# Mutating a nanobody against a Paenibacillaceae transcriptional regulator

The starting design was a 112-residue nanobody modelled against a transcriptional regulator from Paenibacillaceae, sitting across residues from both ends of the target chain. All structures and outcomes here were computed, and none was measured.

Target sequence: MLKKGLSYSVVTFLRSIWFPVIGNFNDLHPEYEVRDFNNRYRYLDLAYMPGGAKGCIEIHDYRSHARDIEVERFKDLCMKQALLVLDDWSFLPIAYLSIRDDPGVCKQLVLSFVGKFLSIDIASGLNWAEKETIRFSSRLMRTFEARELSAHLSLSEHRTRVILRSLVAKNILVVASGKQRYRTYRLNDKNLTGATAINQSKMPPLNF

Starting nanobody: EVQLVESGGGLVQAGGSLRLSCVASGITLSDRFLAWYRQPPGNERDWVATIDGDATKYADSVKGRFTVSRDNAKNTLYLQMNSLEPEDTATYYCWDLNYNIWGQGTLVTVSS

Predicted complex (target, then binder):
């Protein structure tokens, strides 16, 4: 069967946003098939499914000039989103023009979206503060100090450092730079998506 | 029909050099996201290098020794491999993001 190739909007998103941030295409499934309320097929632009999680990324392009086409596309967008919400999908819409106009924001959204799924494999047995530390670190595009986390958690710096030491000992965080009071931390790249360690070794590119 | 065909593999002694080619048909390689992967014997496929426009990126194990390039006139992707080591022994594949396709691979064997 002849392959059609990915849509231009999806390719642009993958090249300009996803790959620069994530560094691989693991767990992405383009044109992922789901069923609607009438048992008919609908296709997602991208499904992000680490460990069987349900993440959907949609790239929306509003370049139609016909009013009736715009109304039908809007209705269809609303229906698709309703289907996903009711079936417990996490949904990340990206406007195509935002890729050009606001690429930094799109990259931050991707990091935050992927971070929602980090805890599936590594958060088992972690307490609330440890889980929130993972979420905090996955949303940042930079390293952080203990006092930043202390403020975020509303905990003392002492208790915060206990949490940080625990997560470093578990290889969930790594020390990035600095000594003692100026020590910085970041999320261990091996645990960013549950597949970060594999990015350096042995994963195929996209599945169709 | 879209196809990628790798060539240029063979037997080479450690420290030697080899250049792999990936010729495309049915698509043009200009301005595409392309990559080289390799599969060592008995192991899974590993990422080697990526080219997207003028931007290149390399796996740490090959950085400084391998160079990816593209010749738009010949519709060909290249991988220049220098200072080869026995650990570089693998079947090498080129890959195109847009179609998510591979070639059939070309075997590189590096003897000690």
């Amino acid at each position: 069967m002849l392959k059609k190739g990915l849509s231009y909007s999806v390719v642009t998103f993958l090249r300009s946003i996803w790959f620069p941030v994530i560094g691989n295409f693991n767990d992405l499934h383009p044109e992922y098939e789901v069923r609607d309320f009438n048992n008919r097929y609908r296709y997602l632009d991208l499904a992000y499914m680490p460990g069987g999680a349900k993440g959907c990324i949609e790239i929306h392009d509003y370049r139609s000039h016909a009013r009736d086409i715009e109304v039908e596309r809007f209705k269809d967008l609303c229906m698709k989103q309703a289907l996903l919400v009711l079936d417990d999908w996490s949904f990340l819409p990206i406007a195509y023009l935002s890729i050009r106009d606001d690429p930094g924001v799109c990259k931050q959204l991707v990091l935050s979206f992927v971070g929602k799924f980090l805890s599936i494999d590594i958060a088992s047995g972690l307490n609330w503060a440890e889980k929130e530390t993972i979420r905090f670190s996955s949303r940042l595009m930079r390293t952080f100090e203990a006092r930043e986390l202390s403020a975020h958690l509303s905990l003392s710096e002492h208790r915060t450092r206990v949490i940080l030491r625990s997560l470093v000992a578990k290889n969930i965080l790594v020390v990035a730079s600095g000594k003692q009071r100026y020590r910085t931390y970041r999320l261990n790249d091996k645990n960013l998506t549950g597949a970060t360690a594999i990015n350096q070794s042995k994963m195929p590119p996209l599945n169709f | 029909e879209v196809q990628l065909v790798e060539s240029g593999g063979g037997l080479v002694q450690a420290g030697g050099s080899l250049r792999l080619s990936c010729v495309a048909s049915g698509i043009t390689l200009s301005d595409r996201f392309l990559a080289w992967y390799r599969q060592p014997p008995g192991n899974e496929r590993d990422w080697v290098a990526t080219i997207d426009g003028d931007a290149t990126k390399y796996a740490d194990s090959v950085k400084g020794r391998f160079t990816v390039s593209r010749d738009n006139a010949k519709n060909t992707l290249y991988l220049q491999m220098n200072s080869l080591e026995p650990e570089d022994t693998a079947t090498y594949y080129c890959w195109d993001l847009n179609y998510n396709i591979w070639g059939q691979g070309t075997l590189v064997t590096v003897s000690s």

Numbering runs sequentially along each chain and follows no antibody scheme. The binder's Asp31 (CDR1) and Asp52 (CDR2) formed salt bridges with target Arg15. Binder Phe33 lay against target Arg15, Phe19 and Phe25, while Thr50 and Lys57 of CDR2 also touched Phe19. CDR3 reached from the target's Lys4 to Leu6 loop across to Leu206 and Phe208 in its tail.

Every mutation below was made in the binder, and each mutant was built on the running best and compared with it.

## Around target Arg15 and the tail

The first mutant, Arg32 to Lys with Ile101 to Phe, ranked far lower than the start. Arg32 had only grazed target Arg15, and Ile101 in CDR3 had no consistent partner. The mutant could not be placed reliably on the target, a result these sparse contacts did not explain.

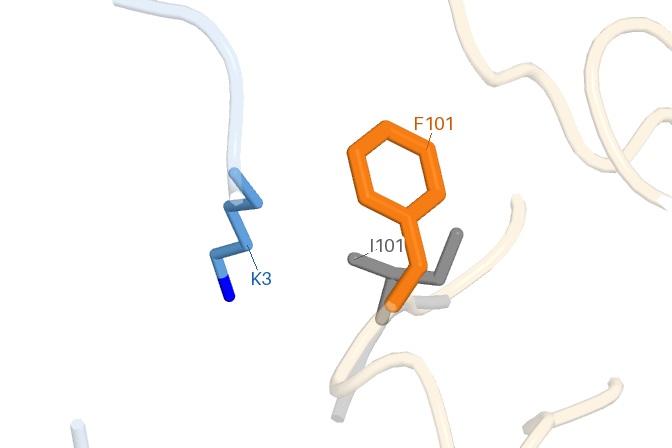
Ile101 to Phe near target Lys3, with the old side chain gray, the new one orange and the target blue. Dashes in these pictures mark polar contacts in a single prediction; the discussion ignores those that don't recur across predictions.

Changing Asp52 to Asn and Asn100 to Gln improved predicted binding. Neutral Asn52 exchanged the salt bridge for hydrogen bonds to the backbone and side chain of target Arg15. The longer Gln100 gave up target Leu206, kept Phe208, and added contact with Leu6 and a backbone hydrogen bond to Lys3. Framework Tyr37 also engaged target Met203 and Pro204, while binder Leu97 lost touch with Arg15. Either mutation could have supplied the gain, and both entered the running best.

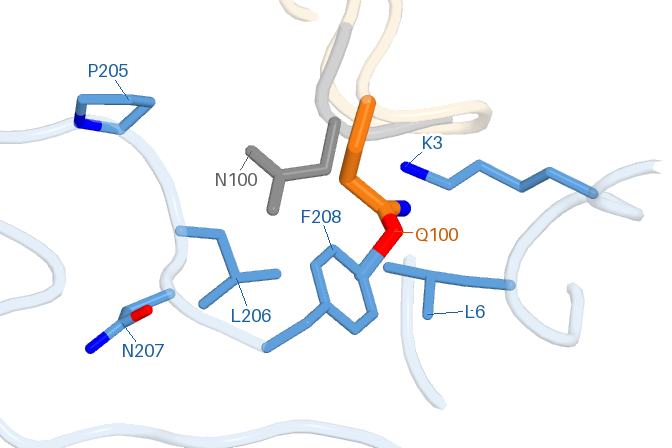
Asn100 to Gln among target Lys3, Leu6, Leu206 and Phe208.

## The aromatic patch and the N-terminal loop

With Phe33 to Ser and Thr50 to Gln, the modelled interaction got much weaker. Both original residues had rested on target Phe19, and no dependable pose emerged for the mutant. Polar replacements probably covered this hydrophobic patch poorly.

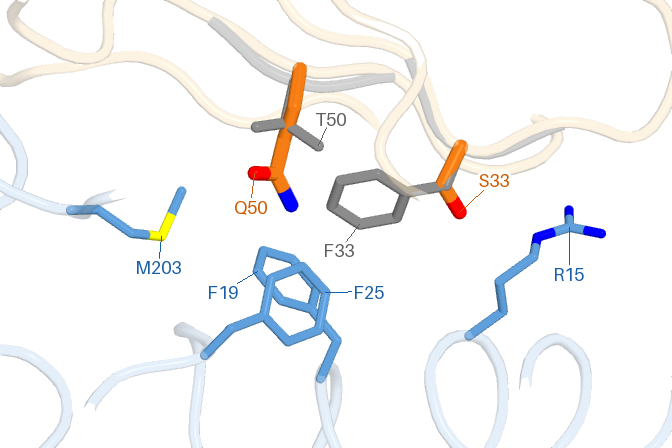
Phe33 to Ser and Thr50 to Gln beside target Arg15, Phe19 and Phe25.

A mutant combining Arg32 to Asn, Asn98 to Asp and Tyr99 to Lys was predicted to bind far more weakly. Asn98 had paired its backbone with that of target Leu6 and touched Val11, while Tyr99 lay over Lys4 and Gly5. New charges may have suited these contacts badly, but the mutant's placement was too uncertain to tell.

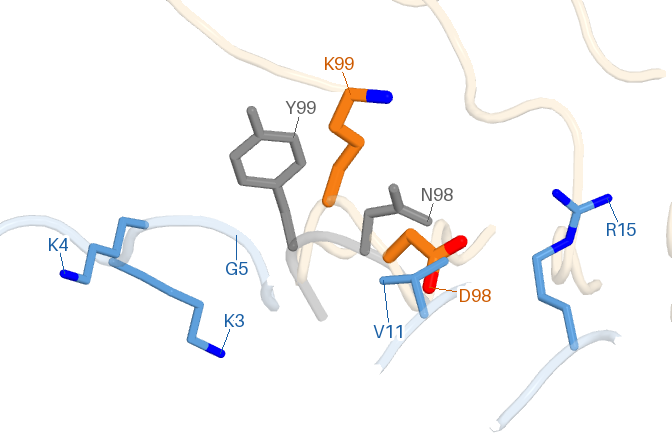
Asn98 to Asp and Tyr99 to Lys near target Lys4, Gly5 and Val11.

Phe33 to Trp, Asn98 to Ala and Tyr99 to Phe together reduced predicted binding sharply. The mutations enlarged the ring facing target Phe19 and Phe25, shortened the side chain beside Val11 and removed a hydroxyl. No trustworthy complex resulted, so keeping positions 33 and 99 aromatic was not enough.

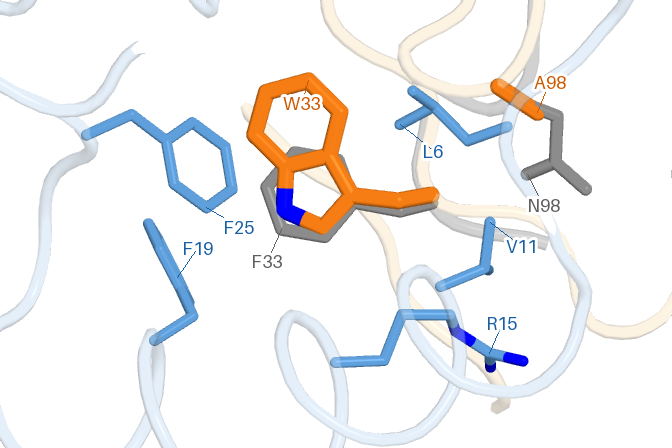
Phe33 to Trp and Asn98 to Ala with target Val11, Phe19 and Phe25.

The combination of Arg32 to Gln, Asn98 to Tyr and Tyr99 to Trp ranked far lower. Larger rings could have crowded the backbone pairing with target Leu6, although without a settled pose this remained a guess.

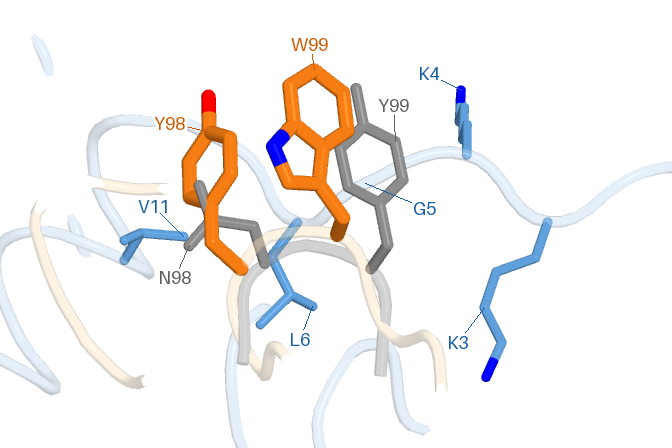
Tyr99 to Trp and Asn98 to Tyr along target Lys4, Gly5, Leu6 and Val11.

Asn98 to Gly with Gln100 to Asn was predicted to impair binding. The backbone hydrogen bonds to target Leu6 and Lys3 survived, but position 98 no longer touched Val11, and position 100 lost its packing against Leu6 and Phe208. Side-chain contact apparently mattered alongside the backbone bonds.

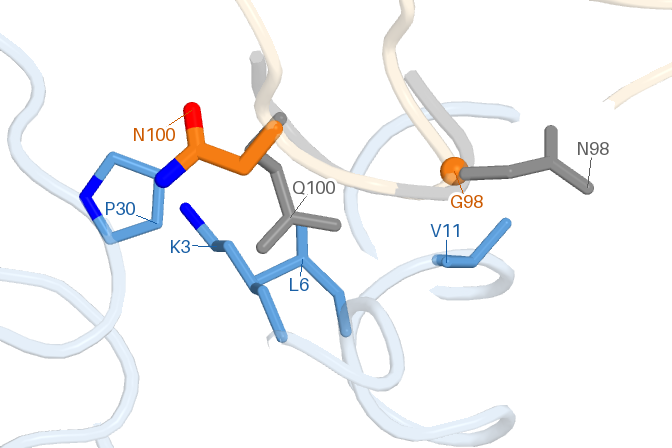
Gln100 to Asn and Asn98 to Gly near target Lys3, Leu6 and Val11.

## CDR2 and CDR3 along the target helix

Mutating Phe33 to His, Asn52 to Asp and Lys57 to Leu greatly weakened the modelled interaction. In the running best, Lys57 touched target Phe19 and hydrogen-bonded to the Gly23 backbone, a bond that a leucine side chain cannot make. Histidine also offered a more polar ring to the aromatic patch. Either could have contributed, but the mutant's position was unresolved.

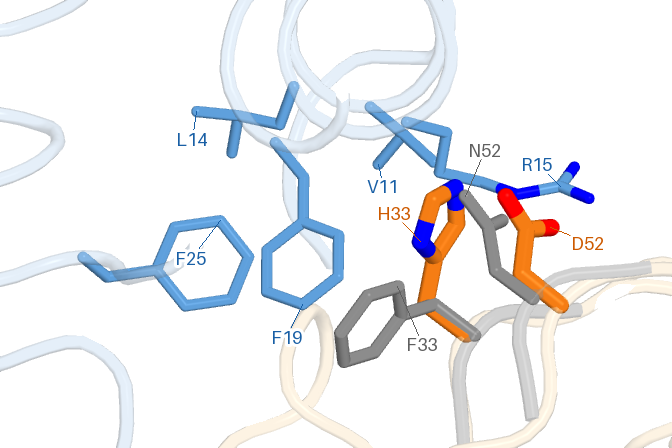
Phe33 to His and Asn52 to Asp around target Arg15, Phe19 and Phe25.

After Ala55 to Asp, Asn98 to Asp and Gln100 to Asn, predicted binding was much reduced. Position 55 had no stable contact before or after, and Asp98 kept the contacts of Asn98. Asn100, however, retained only target Phe208, and binder Asp31 lost its salt bridge to Arg15. Mutations can thus disturb contacts made by unchanged residues.

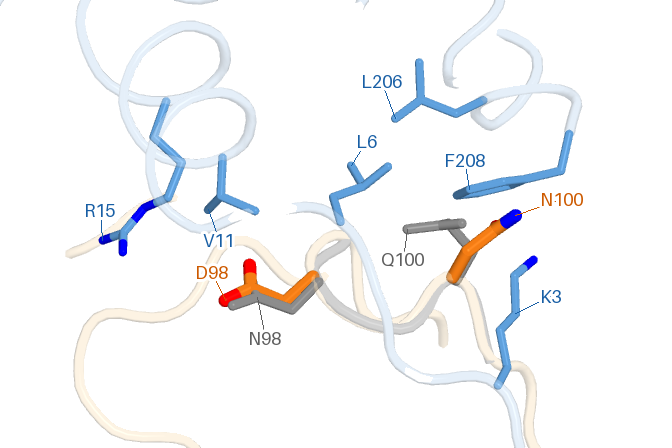
Gln100 to Asn and Asn98 to Asp with target Leu6, Val11, Arg15 and Phe208.

The mutant carrying Asn98 to Gln and Gln100 to Ile was predicted to bind more tightly. Gln98 preserved the backbone pairing with target Leu6 and the contact with Val11. Ile100 let go of Lys3 and Phe208 and settled among target Leu2, Leu6 and Leu206, a plausible home for a branched hydrophobic side chain. The pair was carried forward, with their separate effects unknown.

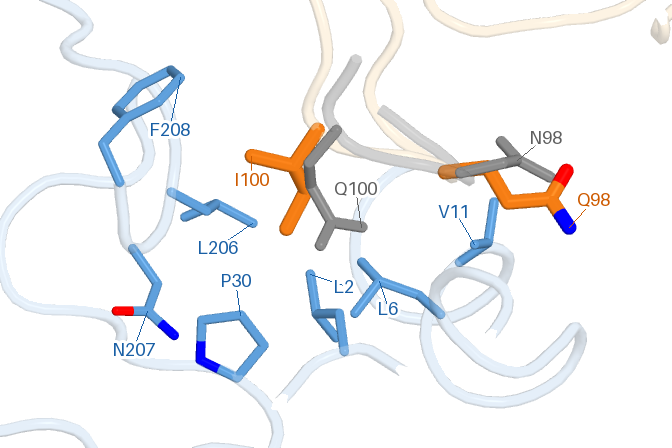
Gln100 to Ile and Asn98 to Gln among target Leu2, Leu6, Val11 and Leu206.

## The hydrophobic surface from Phe19 to the tail

Thr50 to Pro with Trp95 to Met ranked far below the new running best. Trp95 in CDR3 had spanned target Phe25 and Pro205, and Thr50 had touched Phe19. No clear binding mode remained, perhaps because methionine lacked the broad ring or because proline distorted the strand.

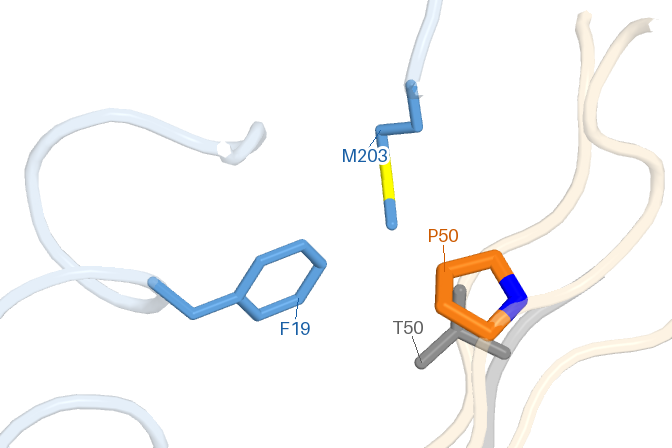
Thr50 to Pro beside target Phe19 and Met203.

Asp31 to Ile and Leu97 to Tyr were predicted to impair binding severely. The first removed the charge paired with target Arg15, and the second put a larger ring where leucine had fitted among target Leu14, Phe25 and Leu206. Both were plausible causes, and the resulting pose was unreliable.

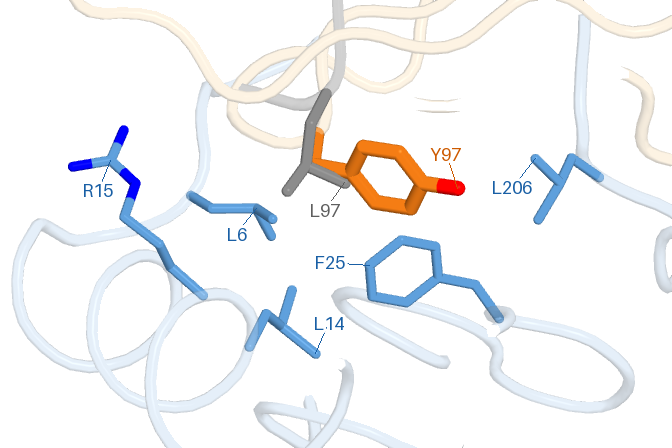
Leu97 to Tyr among target Leu14, Phe25 and Leu206.

With Thr50 to Leu, Ala55 to Asp and Ile100 to Gln, the modelled interaction got stronger. Leu50 kept target Phe19 and also reached Met203, a suitable pair of partners for a longer nonpolar side chain. Asp55 found no lasting partner, Gln100 held target Leu6 and Leu206 but lost Leu2, and binder Gln98 gained a hydrogen bond to the Leu6 backbone. The added contacts may explain the gain, though no mutation was tested alone. All three joined the running best.

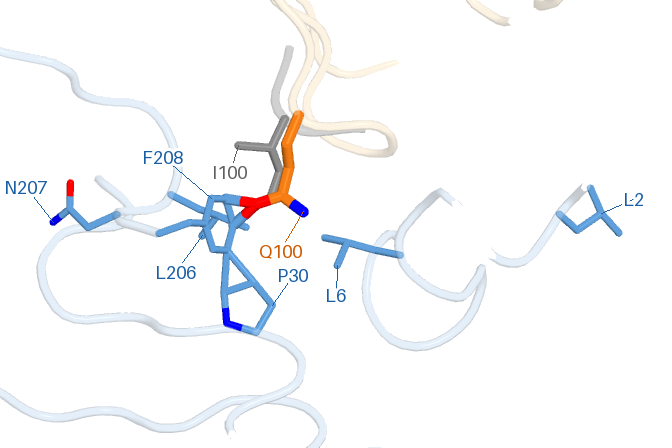
Ile100 to Gln near target Leu2, Leu6 and Leu206.

## CDR1 and CDR2 over Arg15 and Phe19

Pairing Phe33 to Leu with Lys57 to Asn greatly reduced predicted binding. Both original side chains had touched target Phe19, and their smaller replacements may have left it poorly covered. The mutant had no well-defined placement to confirm this.

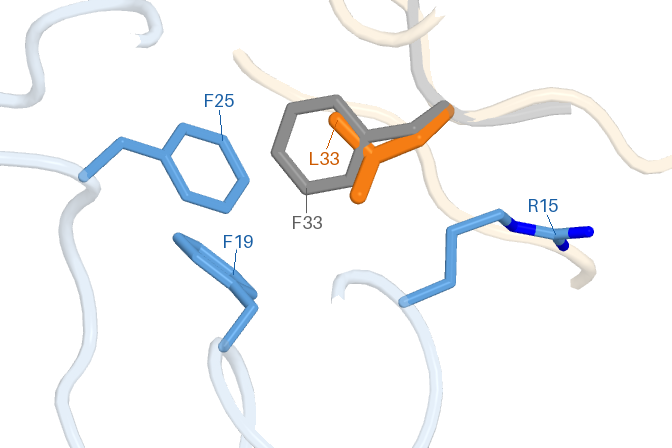
Phe33 to Leu facing target Arg15, Phe19 and Phe25.

The mutant with Asn52 to Thr and Gly53 to Glu was predicted to bind much more weakly. Asn52 had hydrogen-bonded to target Arg15 and Gly53 had brushed it, whereas neither replacement held a contact. Binder Asp31 also lost its salt bridge, and Tyr37 and Trp95 lost their packing against target Met203 and Phe25, respectively, suggesting a wider disturbance.

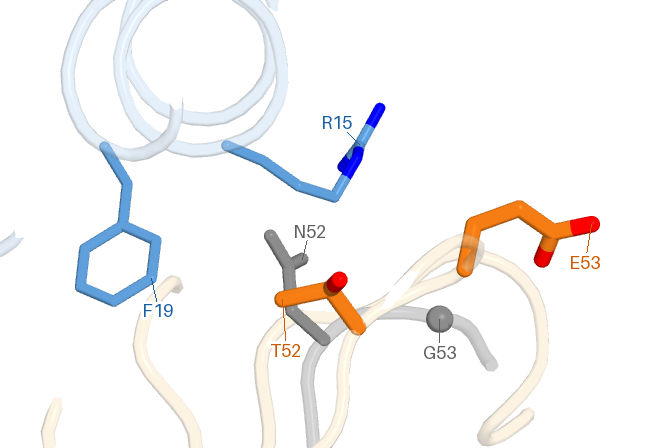
Asn52 to Thr and Gly53 to Glu near target Arg15 and Phe19.

Asp31 to Asn, Leu50 to Arg and Ala59 to Ser gave a mutant that ranked far lower. Ala59 had made no regular contact, but the other mutations neutralized the partner of target Arg15 and brought a charge to the site between Phe19 and Met203. Either might explain why no convincing pose was found.

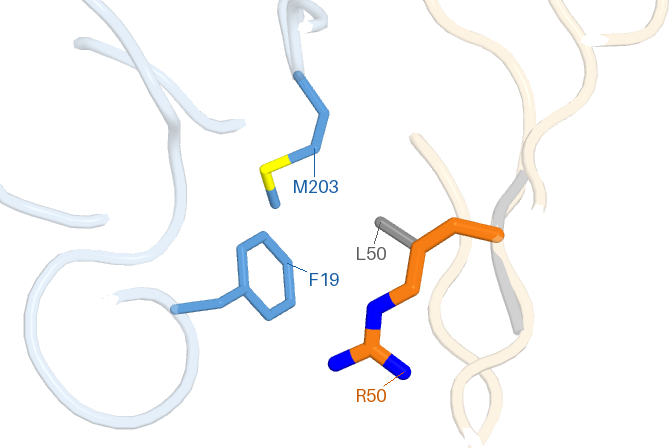
Leu50 to Arg beside target Phe19 and Met203.

Changing Phe33 to Ile, Leu50 to Phe and Ala59 to Lys made the modelled interaction far weaker. Ile33 kept the same partners, Phe50 added target Phe25, and Lys59 skimmed Ser201. Yet the salt bridge from binder Asp31 disappeared, as did the contact between Gln100 and target Leu6. The reshaped hydrophobic center may have shifted the binder at the expense of these contacts.

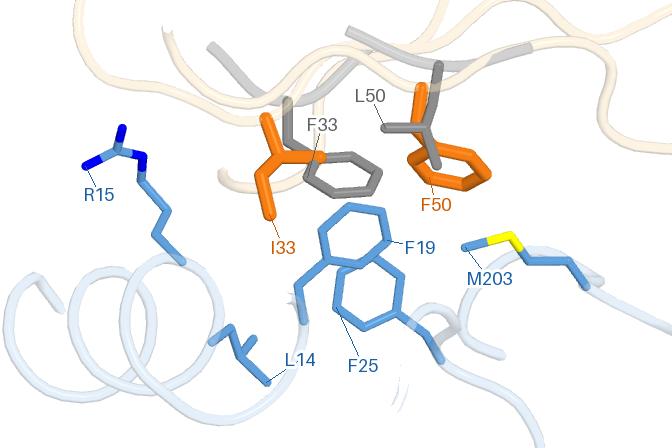
Phe33 to Ile and Leu50 to Phe with target Arg15, Phe19, Phe25 and Met203.

## The whole interface

The best design overall carried Thr50 to Leu, Asp52 to Asn, Ala55 to Asp, Asn98 to Gln and Asn100 to Gln. It ranked far higher than the start, and its interface was predicted with confidence.

Final nanobody: EVQLVESGGGLVQAGGSLRLSCVASGITLSDRFLAWYRQPPGNERDWVALINGDDTKYADSVKGRFTVSRDNAKNTLYLQMNSLEPEDTATYYCWDLQYQIWGQGTLVTVSS

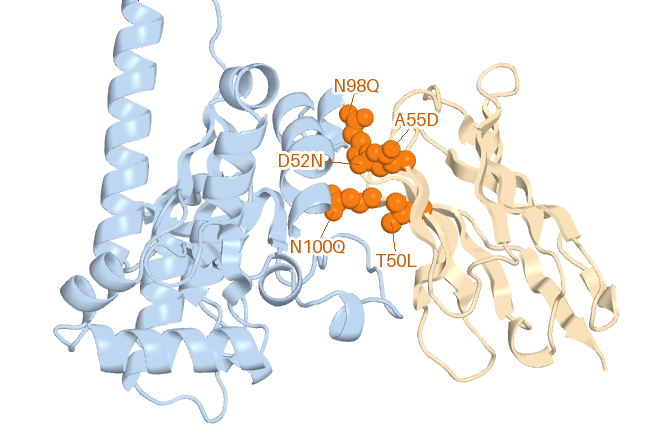
The final complex, with the target pale blue, the binder pale orange and side chains that differ from the start as orange spheres.

The predictions favored a binder that held target Arg15 with an acidic Asp31 and a hydrogen-bonding Asn52. Beside this polar anchor, they favored hydrophobic cover: Phe33 over target Phe19 and Phe25, Leu50 between Phe19 and Met203, and Trp95 and Leu97 around Phe25. Framework Tyr37, Trp47 and Trp102 supported the target's tail. In CDR3, the preferred arrangement had Gln98 paired with the target's Leu6 backbone, Tyr99 over Lys4 and Gly5, and Gln or Ile at position 100 reaching Leu6.

Because mutations always came in groups, the warnings are inferences. The predictions argued against replacing Phe33, even with another ring, and against Gln, Pro, Arg or Phe at position 50. They also disfavored tiny, acidic or aromatic residues at position 98, a return to Asn at position 100, and changes that cost Asp31 its salt bridge with target Arg15.